# Fitting an antibody to a helical face of proteasome subunit 13

A protein surface rich in charged and polar side chains poses a chemical problem: water already satisfies these groups, so a binder must replace the hydrogen bonds it displaces while covering the nonpolar patches between them. The target here was such a surface, on a largely helical segment of 26S proteasome non-ATPase regulatory subunit 13. No binding measurements enter this account, and every structure and outcome is a prediction.

Target sequence: MRDVSGFLKQQQSNSTTPEMATEWHTLEELHNKRLWHQLTLRLTDFVKDPCFKTGDGLIQLYDNFISDFEHRINPLSLMEIILYVARQMKDPKDAITFLEKTKEKVS

Starting antibody Fv: VH: EVQLVQSGAEVKKPGSSVKVSCKASGYTFTSYAIHWVRQAPGQGLEWIGYIYLEDGVTKYAQKFQGRVTLTSDKSTSTAYMELSSLRSEDTAVYYCARRPIGASYFDVWGQGTTVTVSS VL: DIQMTQSPSSLSASVGDRVTITCRASEHIAKSLSWYQQKPGKVPKLLIYNANNLEEGVPSRFSGSGSGTDFTLTISSLQPEDVATYYCQHNFLRTYTFGQGTRLEIK

This is the structural model for those sequences.
């Protein structure tokens, strides 16, 4: 798990359902093919999956994957993703800090 | 095998600029970011910024914003760091380091380039 | 920018001792933290990434823990070759800051 491919493959291997494993694989394919619009559409739905309701999985998804191509994501979709990640943060102060650090990326 | 080879030492006067090169070999240059880190004599490590080699996107530490420019040349697999308006406190060893896209860490470092700023 | 504060600034310990170095982030950074070892005259070497993942080839006496703001590097049984300066580094949201370093020596 030393790069994007390693991260995504580990997530595929660690998936508890075939549907989740398939979605991780789809995200990998879209990323490798540079299909940024399709990847963005998938991600805006994927971050809402119930598997992210516990722990810091969305923050890890953002840090390890989304952040490397965030400049490829249209501002409205990026804002939706950022807002959803912030909602999953346990401490409101941390959520505010995250939003402050990311707000310029969507303007 | 995988190597980052940096340009030689530089001696500069205050107010001038320096451009350090970092030539990559043994891997697919565009699948990585190149980061720049410096270390003043007897001091710790200080991050300067990075460049994504595929599309030229850069990010700089606030301290260096406005004074640093990171560029690259895909045809020669070389990244460059230019630091302007040099001061004596810019005296340091400057490292390039690569980061795989999606990774959180630097896996290969250049040998370092000593830049000395003195009058 | 997020500040990283290491404790202690320097440390002397005996061979075989358990050594603990801490790193505190000024803001929540999830597990976006790495540990580096730098021996005199050498380039830094990665030890731990994503807070608790041991880099390939690094001795198992090294371990990392923490999430959020408080992180720890532990050497379970100090060896003579572990004399070095240790740095934590955050990578949250693709910005990077090193801690000031902890110099480790043998008594």
């Amino acid at each position: 798990m030393r790069d994007v491919s390693g991260f995504l493959k580990q997530q595929q291997s660690n998936s508890t359902t075939p549907e989740m494993a398939t979605e991780w694989h789809t995200l990998e394919e879209l990323h490798n093919k540079r299909l940024w619009h399709q990847l963005t559409l998938r991600l805006t739905d994927f971050v809402k999956d119930p598997c992210f309701k516990t722990g810091d999985g969305l923050i890890q998804l953002y840090d390890n994957f989304i952040s490397d191509f965030e400049h490829r994501i249209n501002p409205l979709s990026l804002m939706e993703i950022i807002l959803y990640v912030a909602r999953q943060m346990k401490d409101p102060k941390d959520a505010i800090t995250f939003l402050e650090k990311t707000k310029e990326k969507v303007s | 095998e995988v190597q980052l080879v940096q340009s030689g030492a530089e001696v500069k006067k205050p107010g001038s600029s320096v451009k350090v090169s970092c030539k990559a070999s043994g891997y697919t240059f565009t699948s990585y970011a190149i980061h720049w880190v410096r270390q003043a004599p007897g001091q710790g490590l200080e991050w300067i910024g990075y460049i994504y080699l595929e599309d030229g996107v850069t990010k700089y530490a606030q301290k260096f914003q406005g004074r640093v420019t990171l560029t690259s040349d895909k045809s020669t697999s070389t990244a460059y760091m230019e630091l302007s308006s040099l001061r004596s406190e810019d005296t340091a060893v400057y490292y390039c380091a690569r980061r795989p896209i999606g990774a959180s860490y630097f896996d290969v470092w250049g040998q370092g380039t000593t830049v000395t700023v003195s009058s | 920018d997020i500040q990283m504060t290491q404790s202690p600034s320097s440390l002397s310990a005996s061979v075989g001792d358990r050594v603990t170095i801490t790193c505190r982030a000024s803001e929540h950074i999830a597990k976006s933290l790495s540990w580096y070892q730098q021996k005199p005259g050498k380039v830094p070497k990665l030890l731990i990434y994503n807070a608790n993942n041991l880099e390939e080839g690094v001795p198992s006496r090294f371990s990392g823990s923490g999430s959020g703001t408080d992180f720890t590097l532990t050497i379970s049984s100090l060896q003579p070759e572990d004399v070095a300066t240790y740095y934590c580094q955050h990578n949250f949201l693709r910005t990077y800051t090193f801690g000031q370093g902890t110099r480790l020596e043998i008594k």

Numbering runs sequentially along each chain. Antibody residues carry VH or VL, and unprefixed residues belong to the target. Each design was built from, and compared with, the reference, meaning the best design up to that point.

At the outset, CDR-H2 faced R34, H71 and R72, CDR-H3 lay against the target's N-terminus and D68, and VL covered D63 and a patch formed by Y62, F98 and K101.

## CDR-H3 and its neighbouring loops

Following VH I101L, the complex was predicted to be more stable. Isoleucine had packed on D68 and made a backbone hydrogen bond with V4. Leucine gave up that bond, kept D68 and reached H31. The antibody also shifted, bringing VH Y105 and VL E55 to K9, so the gain may have owed as much to the new seating as to local packing. This design became the reference.

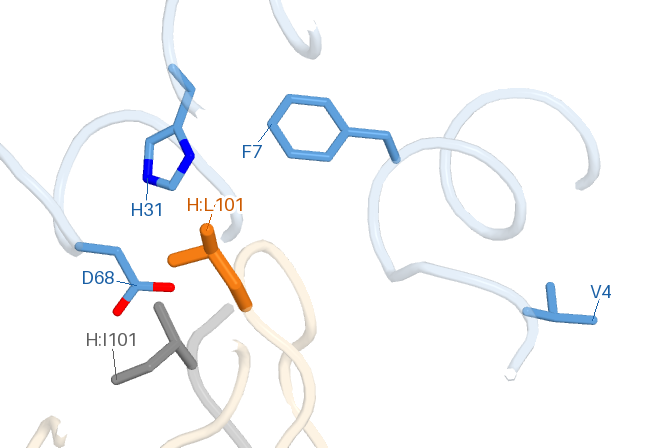
VH I101L near target V4, F7, H31 and D68, with the old side chain gray, the new one orange and target residues blue. The close-ups each come from a single predicted structure, whose polar contacts are dashed; some don't hold up in repeat predictions, and the text doesn't count them.

Together, VH V57H, T58P and S104N and VL N91S left the modelled hold on the target tighter. VH N104 packed on N64 and hydrogen-bonded to it, where serine had only grazed it. VL S91 lost the asparagine's bond to D63, VH H57 lacked valine's contact with H71, and VH position 58 made no lasting contact either way. The new amide pairing was a plausible contributor, but no change was isolated. All four were carried forward.

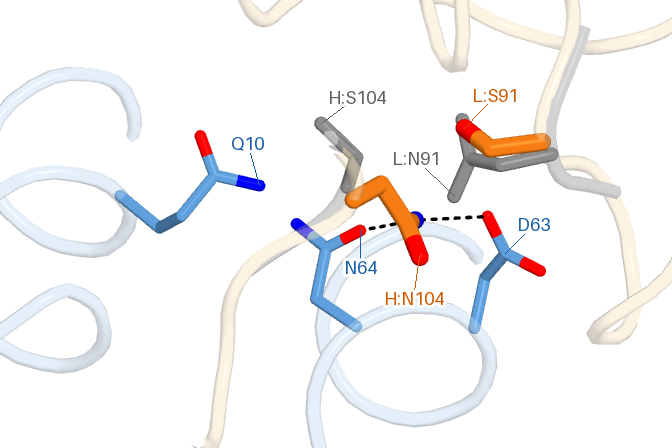
VH S104N and VL N91S with target Q10, D63 and N64.

The VH A103T variant, modelled with the target, seemed no different as a binder. Alanine had rested on G6, whereas threonine only brushed D3, N64 and D68. VH H57 meanwhile reached H71. The reference kept alanine.

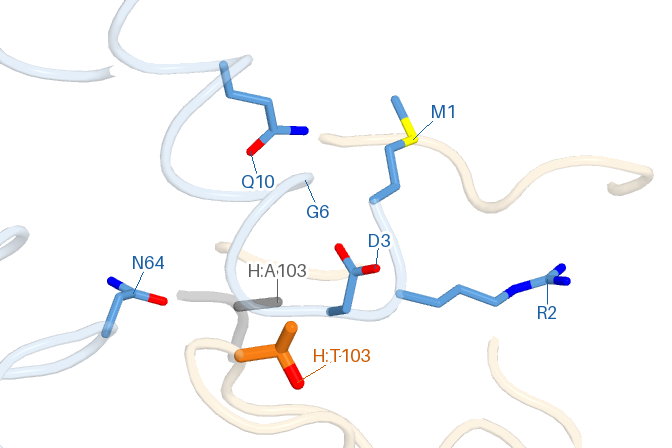
VH A103T beside the target's N-terminal residues, Q10 and N64.

VH P100K likewise moved predicted binding in neither direction. Proline had scarcely met G6, and lysine scarcely met D3, forming no salt bridge. A charge near an opposite charge need not pair with it, and proline stayed.

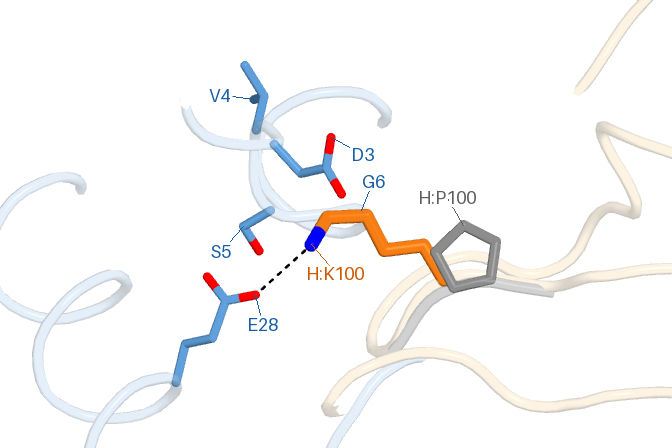
VH P100K beside target D3, V4, S5, G6 and E28.

Following VH Y52V with VL E27D, N53D and S91E, the computed complex was less stable. Valine lost both the tyrosine's hydrogen bond to H31 and its packing on D68. VL D27, a methylene shorter than glutamate, no longer formed a salt bridge with K101. VL D53 gained a bond to S13, while VL E91 hardly touched D63. The lost contacts probably outweighed the gain, though blame could not be divided, and the set was dropped.

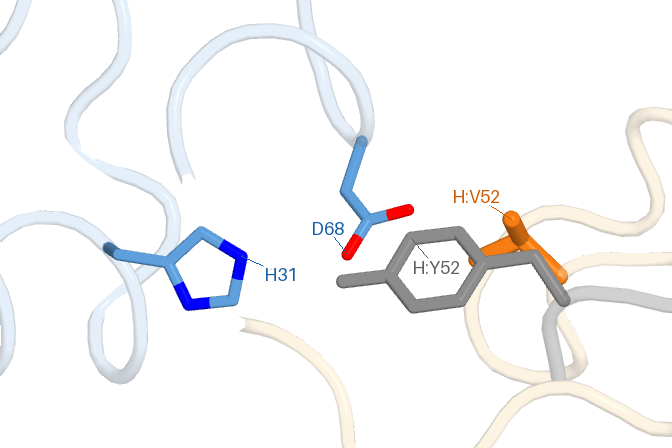
VH Y52V with target H31 and D68.

VH L101V left the predicted hold about as it was. Leucine had packed on H31 and F65 in this reference, and valine packed on D68 instead. Either arrangement apparently served, so leucine's earlier advantage over isoleucine was unlikely to be a simple matter of reach or branching. Leucine was retained.

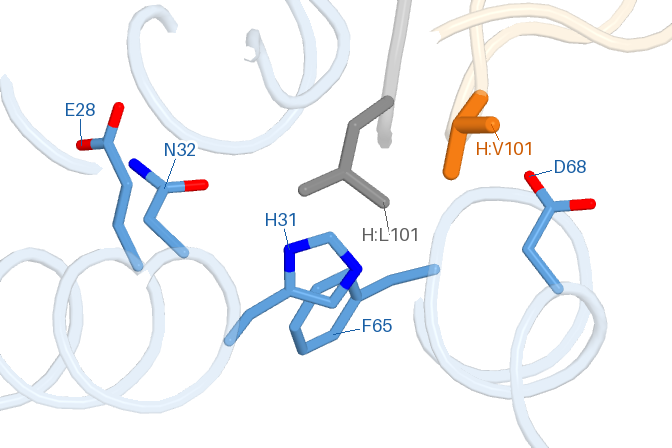
VH L101V among target E28, H31, N32, F65 and D68.

## CDR-L3 and the VH loops around D63 and D68

The VL R94G variant appeared in the model to be a stronger binder. Arginine had formed a salt bridge with D68 and hydrogen bonds to S67 and the backbone of D63 and N64. Glycine made just a backbone bond with D63, but the antibody resettled: VH Y50 now packed on D68 and hydrogen-bonded to it, and VH H57 rested on H71. Removing a bulky side chain, however well connected, probably allowed a better overall fit. This became the reference.

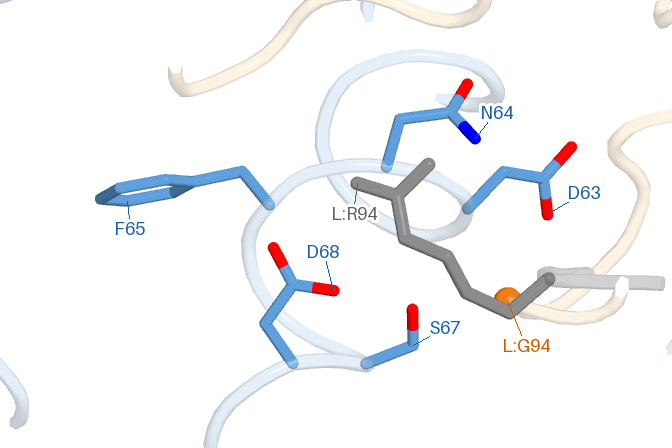
VL R94G with target D63, N64, F65, S67 and D68.

With VH Y27H, T30G, S31F and Y105W, predicted binding fell steeply. VH F31 replaced a hydrogen bond to N32 with packing on H31 and N32, and VH W105 covered K9 as well as Q10. VH positions 27 and 30 made little contact before or after. The antibody moved, and VH Y50 left D68. The larger rings may have displaced it, but their effects were not separated, and none of the changes was kept.

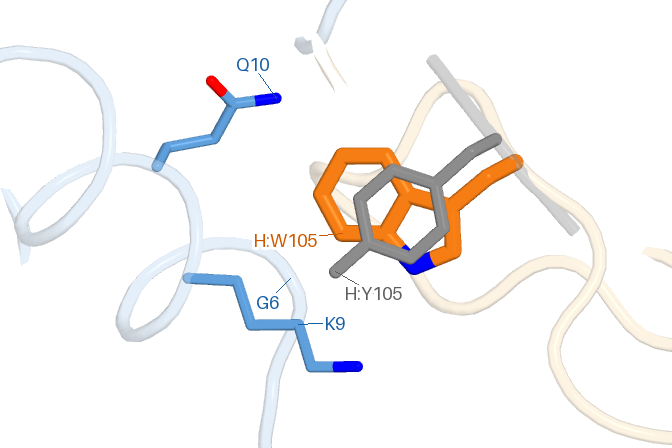
VH Y105W beside target G6, K9 and Q10.

Following VL L93W, the modelled complex was much less stable. Leucine had fitted against Y62, F98, K101 and T102. Tryptophan traded K101 for I82 and K105, keeping the backbone bond to D63. Across the interface, VH Y50 lost its packing on D68 and VH Y52 its bond to that residue. The patch seemed to suit leucine's size better, and leucine stayed.

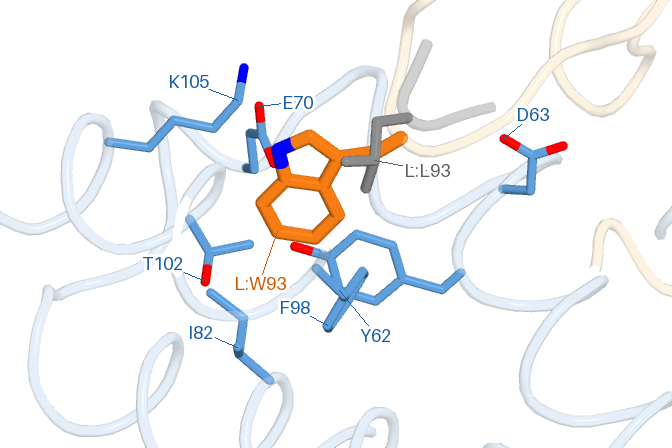
VL L93W among target Y62, D63, E70, I82, F98, T102 and K105.

VH Y52H left the predicted hold far looser. Histidine still packed on D68 and hydrogen-bonded to it, even adding a bond to its backbone. However, the antibody shifted, separating VH Y50 from D68 and VH S31 from N32. The smaller ring may have needed a different seating to reach its partner. Tyrosine was retained.

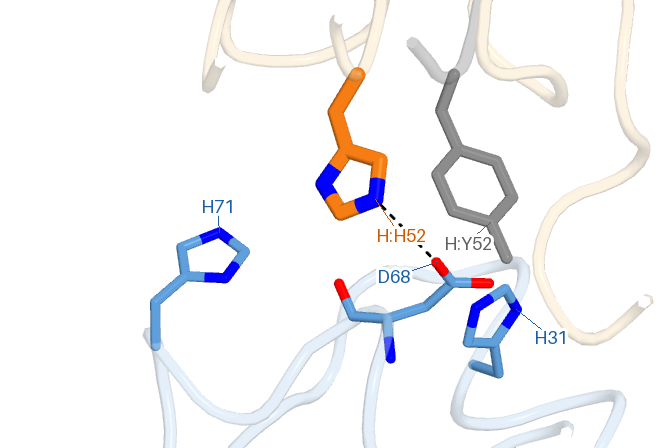
VH Y52H with target H31, D68 and H71.

The VL G94F variant was modelled as a much weaker binder. Phenylalanine kept a backbone bond to D63 and added packing on Y62, S67, K101, T102 and K105. Again the antibody moved, and both VH Y50 and VH Y52 lost interactions with D68. As with arginine, bulk here appeared to interfere with the fit of VH, so glycine remained.

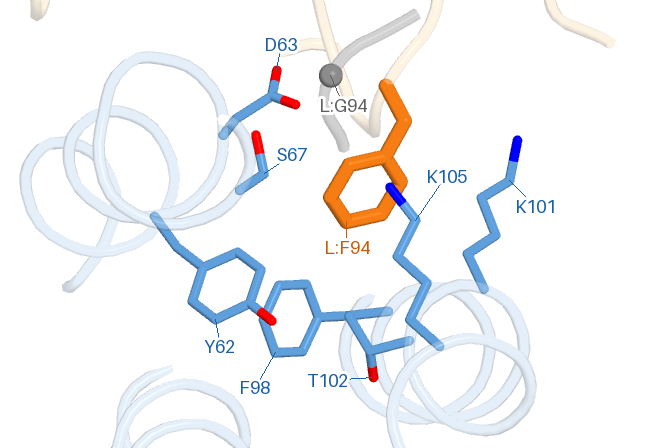
VL G94F among target Y62, D63, S67, F98, K101, T102 and K105.

## The VH contacts with H71 and G6

VH H57Q sent predicted binding sharply downward. Histidine had packed on H71, whereas glutamine found no lasting partner, and VH Y50 came off D68. A flat ring probably supported this arrangement better than a flexible amide could. The reference was unchanged.

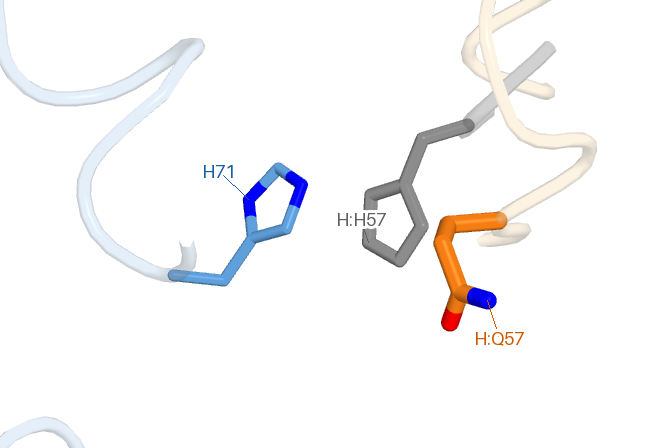
VH H57Q beside target H71.

Following VH A103R, the complex was computed to be far less stable. Arginine packed on G6 as alanine had, but the antibody shifted. VH K59 gained a salt bridge with E70, while VH Y50 lost packing on D68, VH R99 its bond to the N64 backbone, and VH L101 its contact with W24. A target glycine lets a partner come close, probably leaving little room for arginine. The change was discarded.

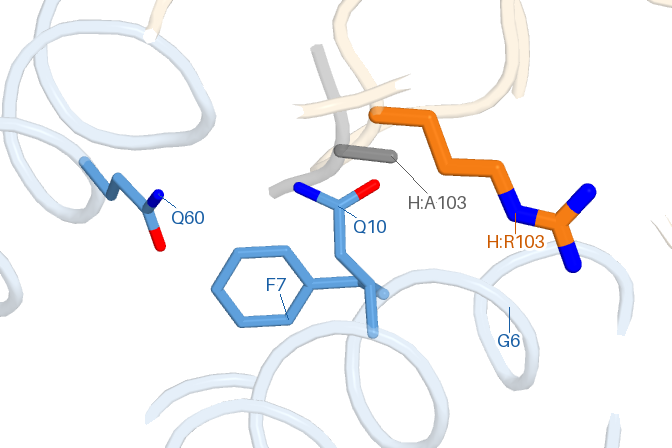
VH A103R with target G6, F7, Q10 and Q60.

VH A103T, now made in the reference carrying VL G94, left the modelled hold much looser. Threonine only skimmed G6 and N64, and the shifted complex lost the same VH Y50 and VH R99 contacts. Since this change had been neutral earlier, tolerance at this position seemed to depend on how the antibody sat. Alanine stayed.

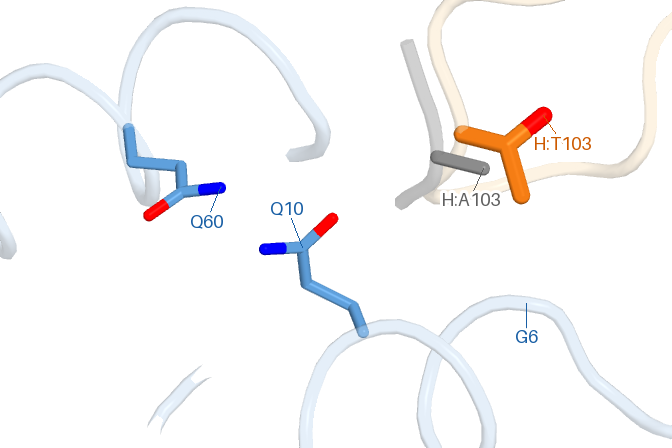
VH A103T with target G6, Q10 and Q60.

## Contacts across VH and VL

The variant combining VH H57V, L101I and N104S with VL G94R, all starting residues, was predicted to be a weaker binder. Valine hardly met H71. Isoleucine packed on D68, where leucine had nestled among W24, E28, H31 and F65. Serine lost asparagine's bonds to Q10 and its packing on N64. Arginine regained its salt bridge with D68, while VH Y50 lost that partner as the antibody moved. The result supported the reference's four residues as a group, and they were kept.

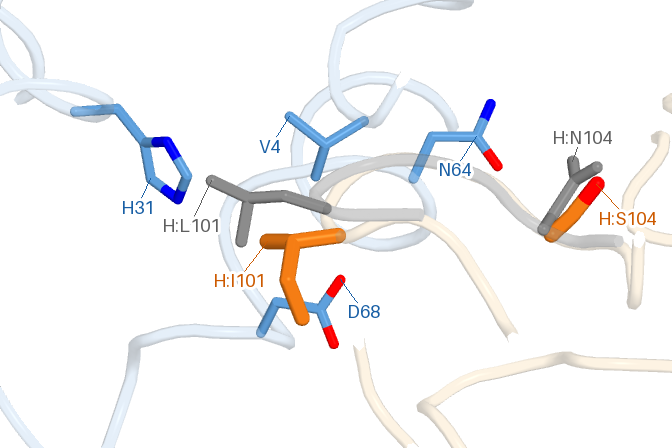
VH L101I and N104S with target V4, H31, N64 and D68, the old binder overlaid on the new pose.

With VL A30D, predicted binding dropped substantially. Alanine had packed on I59 and D94, with a backbone bond to the latter. Aspartate kept I59 but lost D94 and placed its negative charge near D56. Repulsion was a likely cause, and both VH tyrosines also lost their packing on D68. Alanine was retained.

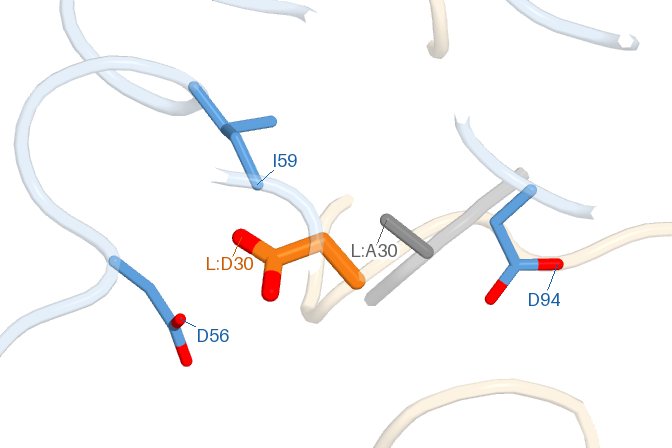
VL A30D with target D56, I59 and D94.

## What the target asks of a binder

The best design overall carried VH V57H, T58P, I101L and S104N with VL N91S and R94G. It was predicted to bind far better than the start, with a confidently modelled interface.

Final sequence: VH: EVQLVQSGAEVKKPGSSVKVSCKASGYTFTSYAIHWVRQAPGQGLEWIGYIYLEDGHPKYAQKFQGRVTLTSDKSTSTAYMELSSLRSEDTAVYYCARRPLGANYFDVWGQGTTVTVSS VL: DIQMTQSPSSLSASVGDRVTITCRASEHIAKSLSWYQQKPGKVPKLLIYNANNLEEGVPSRFSGSGSGTDFTLTISSLQPEDVATYYCQHSFLGTYTFGQGTRLEIK

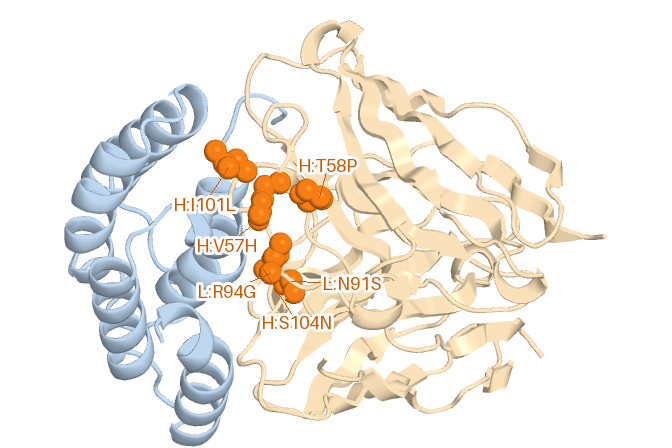
The final complex, with the target pale blue, the antibody pale orange and side chains that differ from the start as orange spheres.

The predictions favored surrounding D68 with the tyrosines VH Y50 and VH Y52 and a salt bridge from VH R99. Every design that fell short of the final one after VL G94 was introduced had lost VH Y50's packing there, although that association did not establish cause. D63 was held by VL S32 and the backbone of VL L93 and VL G94.

For packing, the predictions favored leucine at VL 93 against Y62 and F98, histidine at VH 57 against H71, and an aliphatic residue at VH 101, where leucine was kept and valine matched it in an earlier reference. The amide of VH N104 complemented Q10 and N64. Salt bridges joined VH E54 to R34, VH D55 to R72, VL E27 to K101, VL K31 to D56 and VL E55 to K9, though none was tested alone.

Close approaches favored small residues: glycine at VL 94 and alanine at VH 103 and VL 30. The models argued against bulk at VL 94 or VH 103, tryptophan at VL 93, a smaller residue at VH 52 and an acid facing D56. Extra local contacts were a poor trade when the rest of the antibody lost its fit.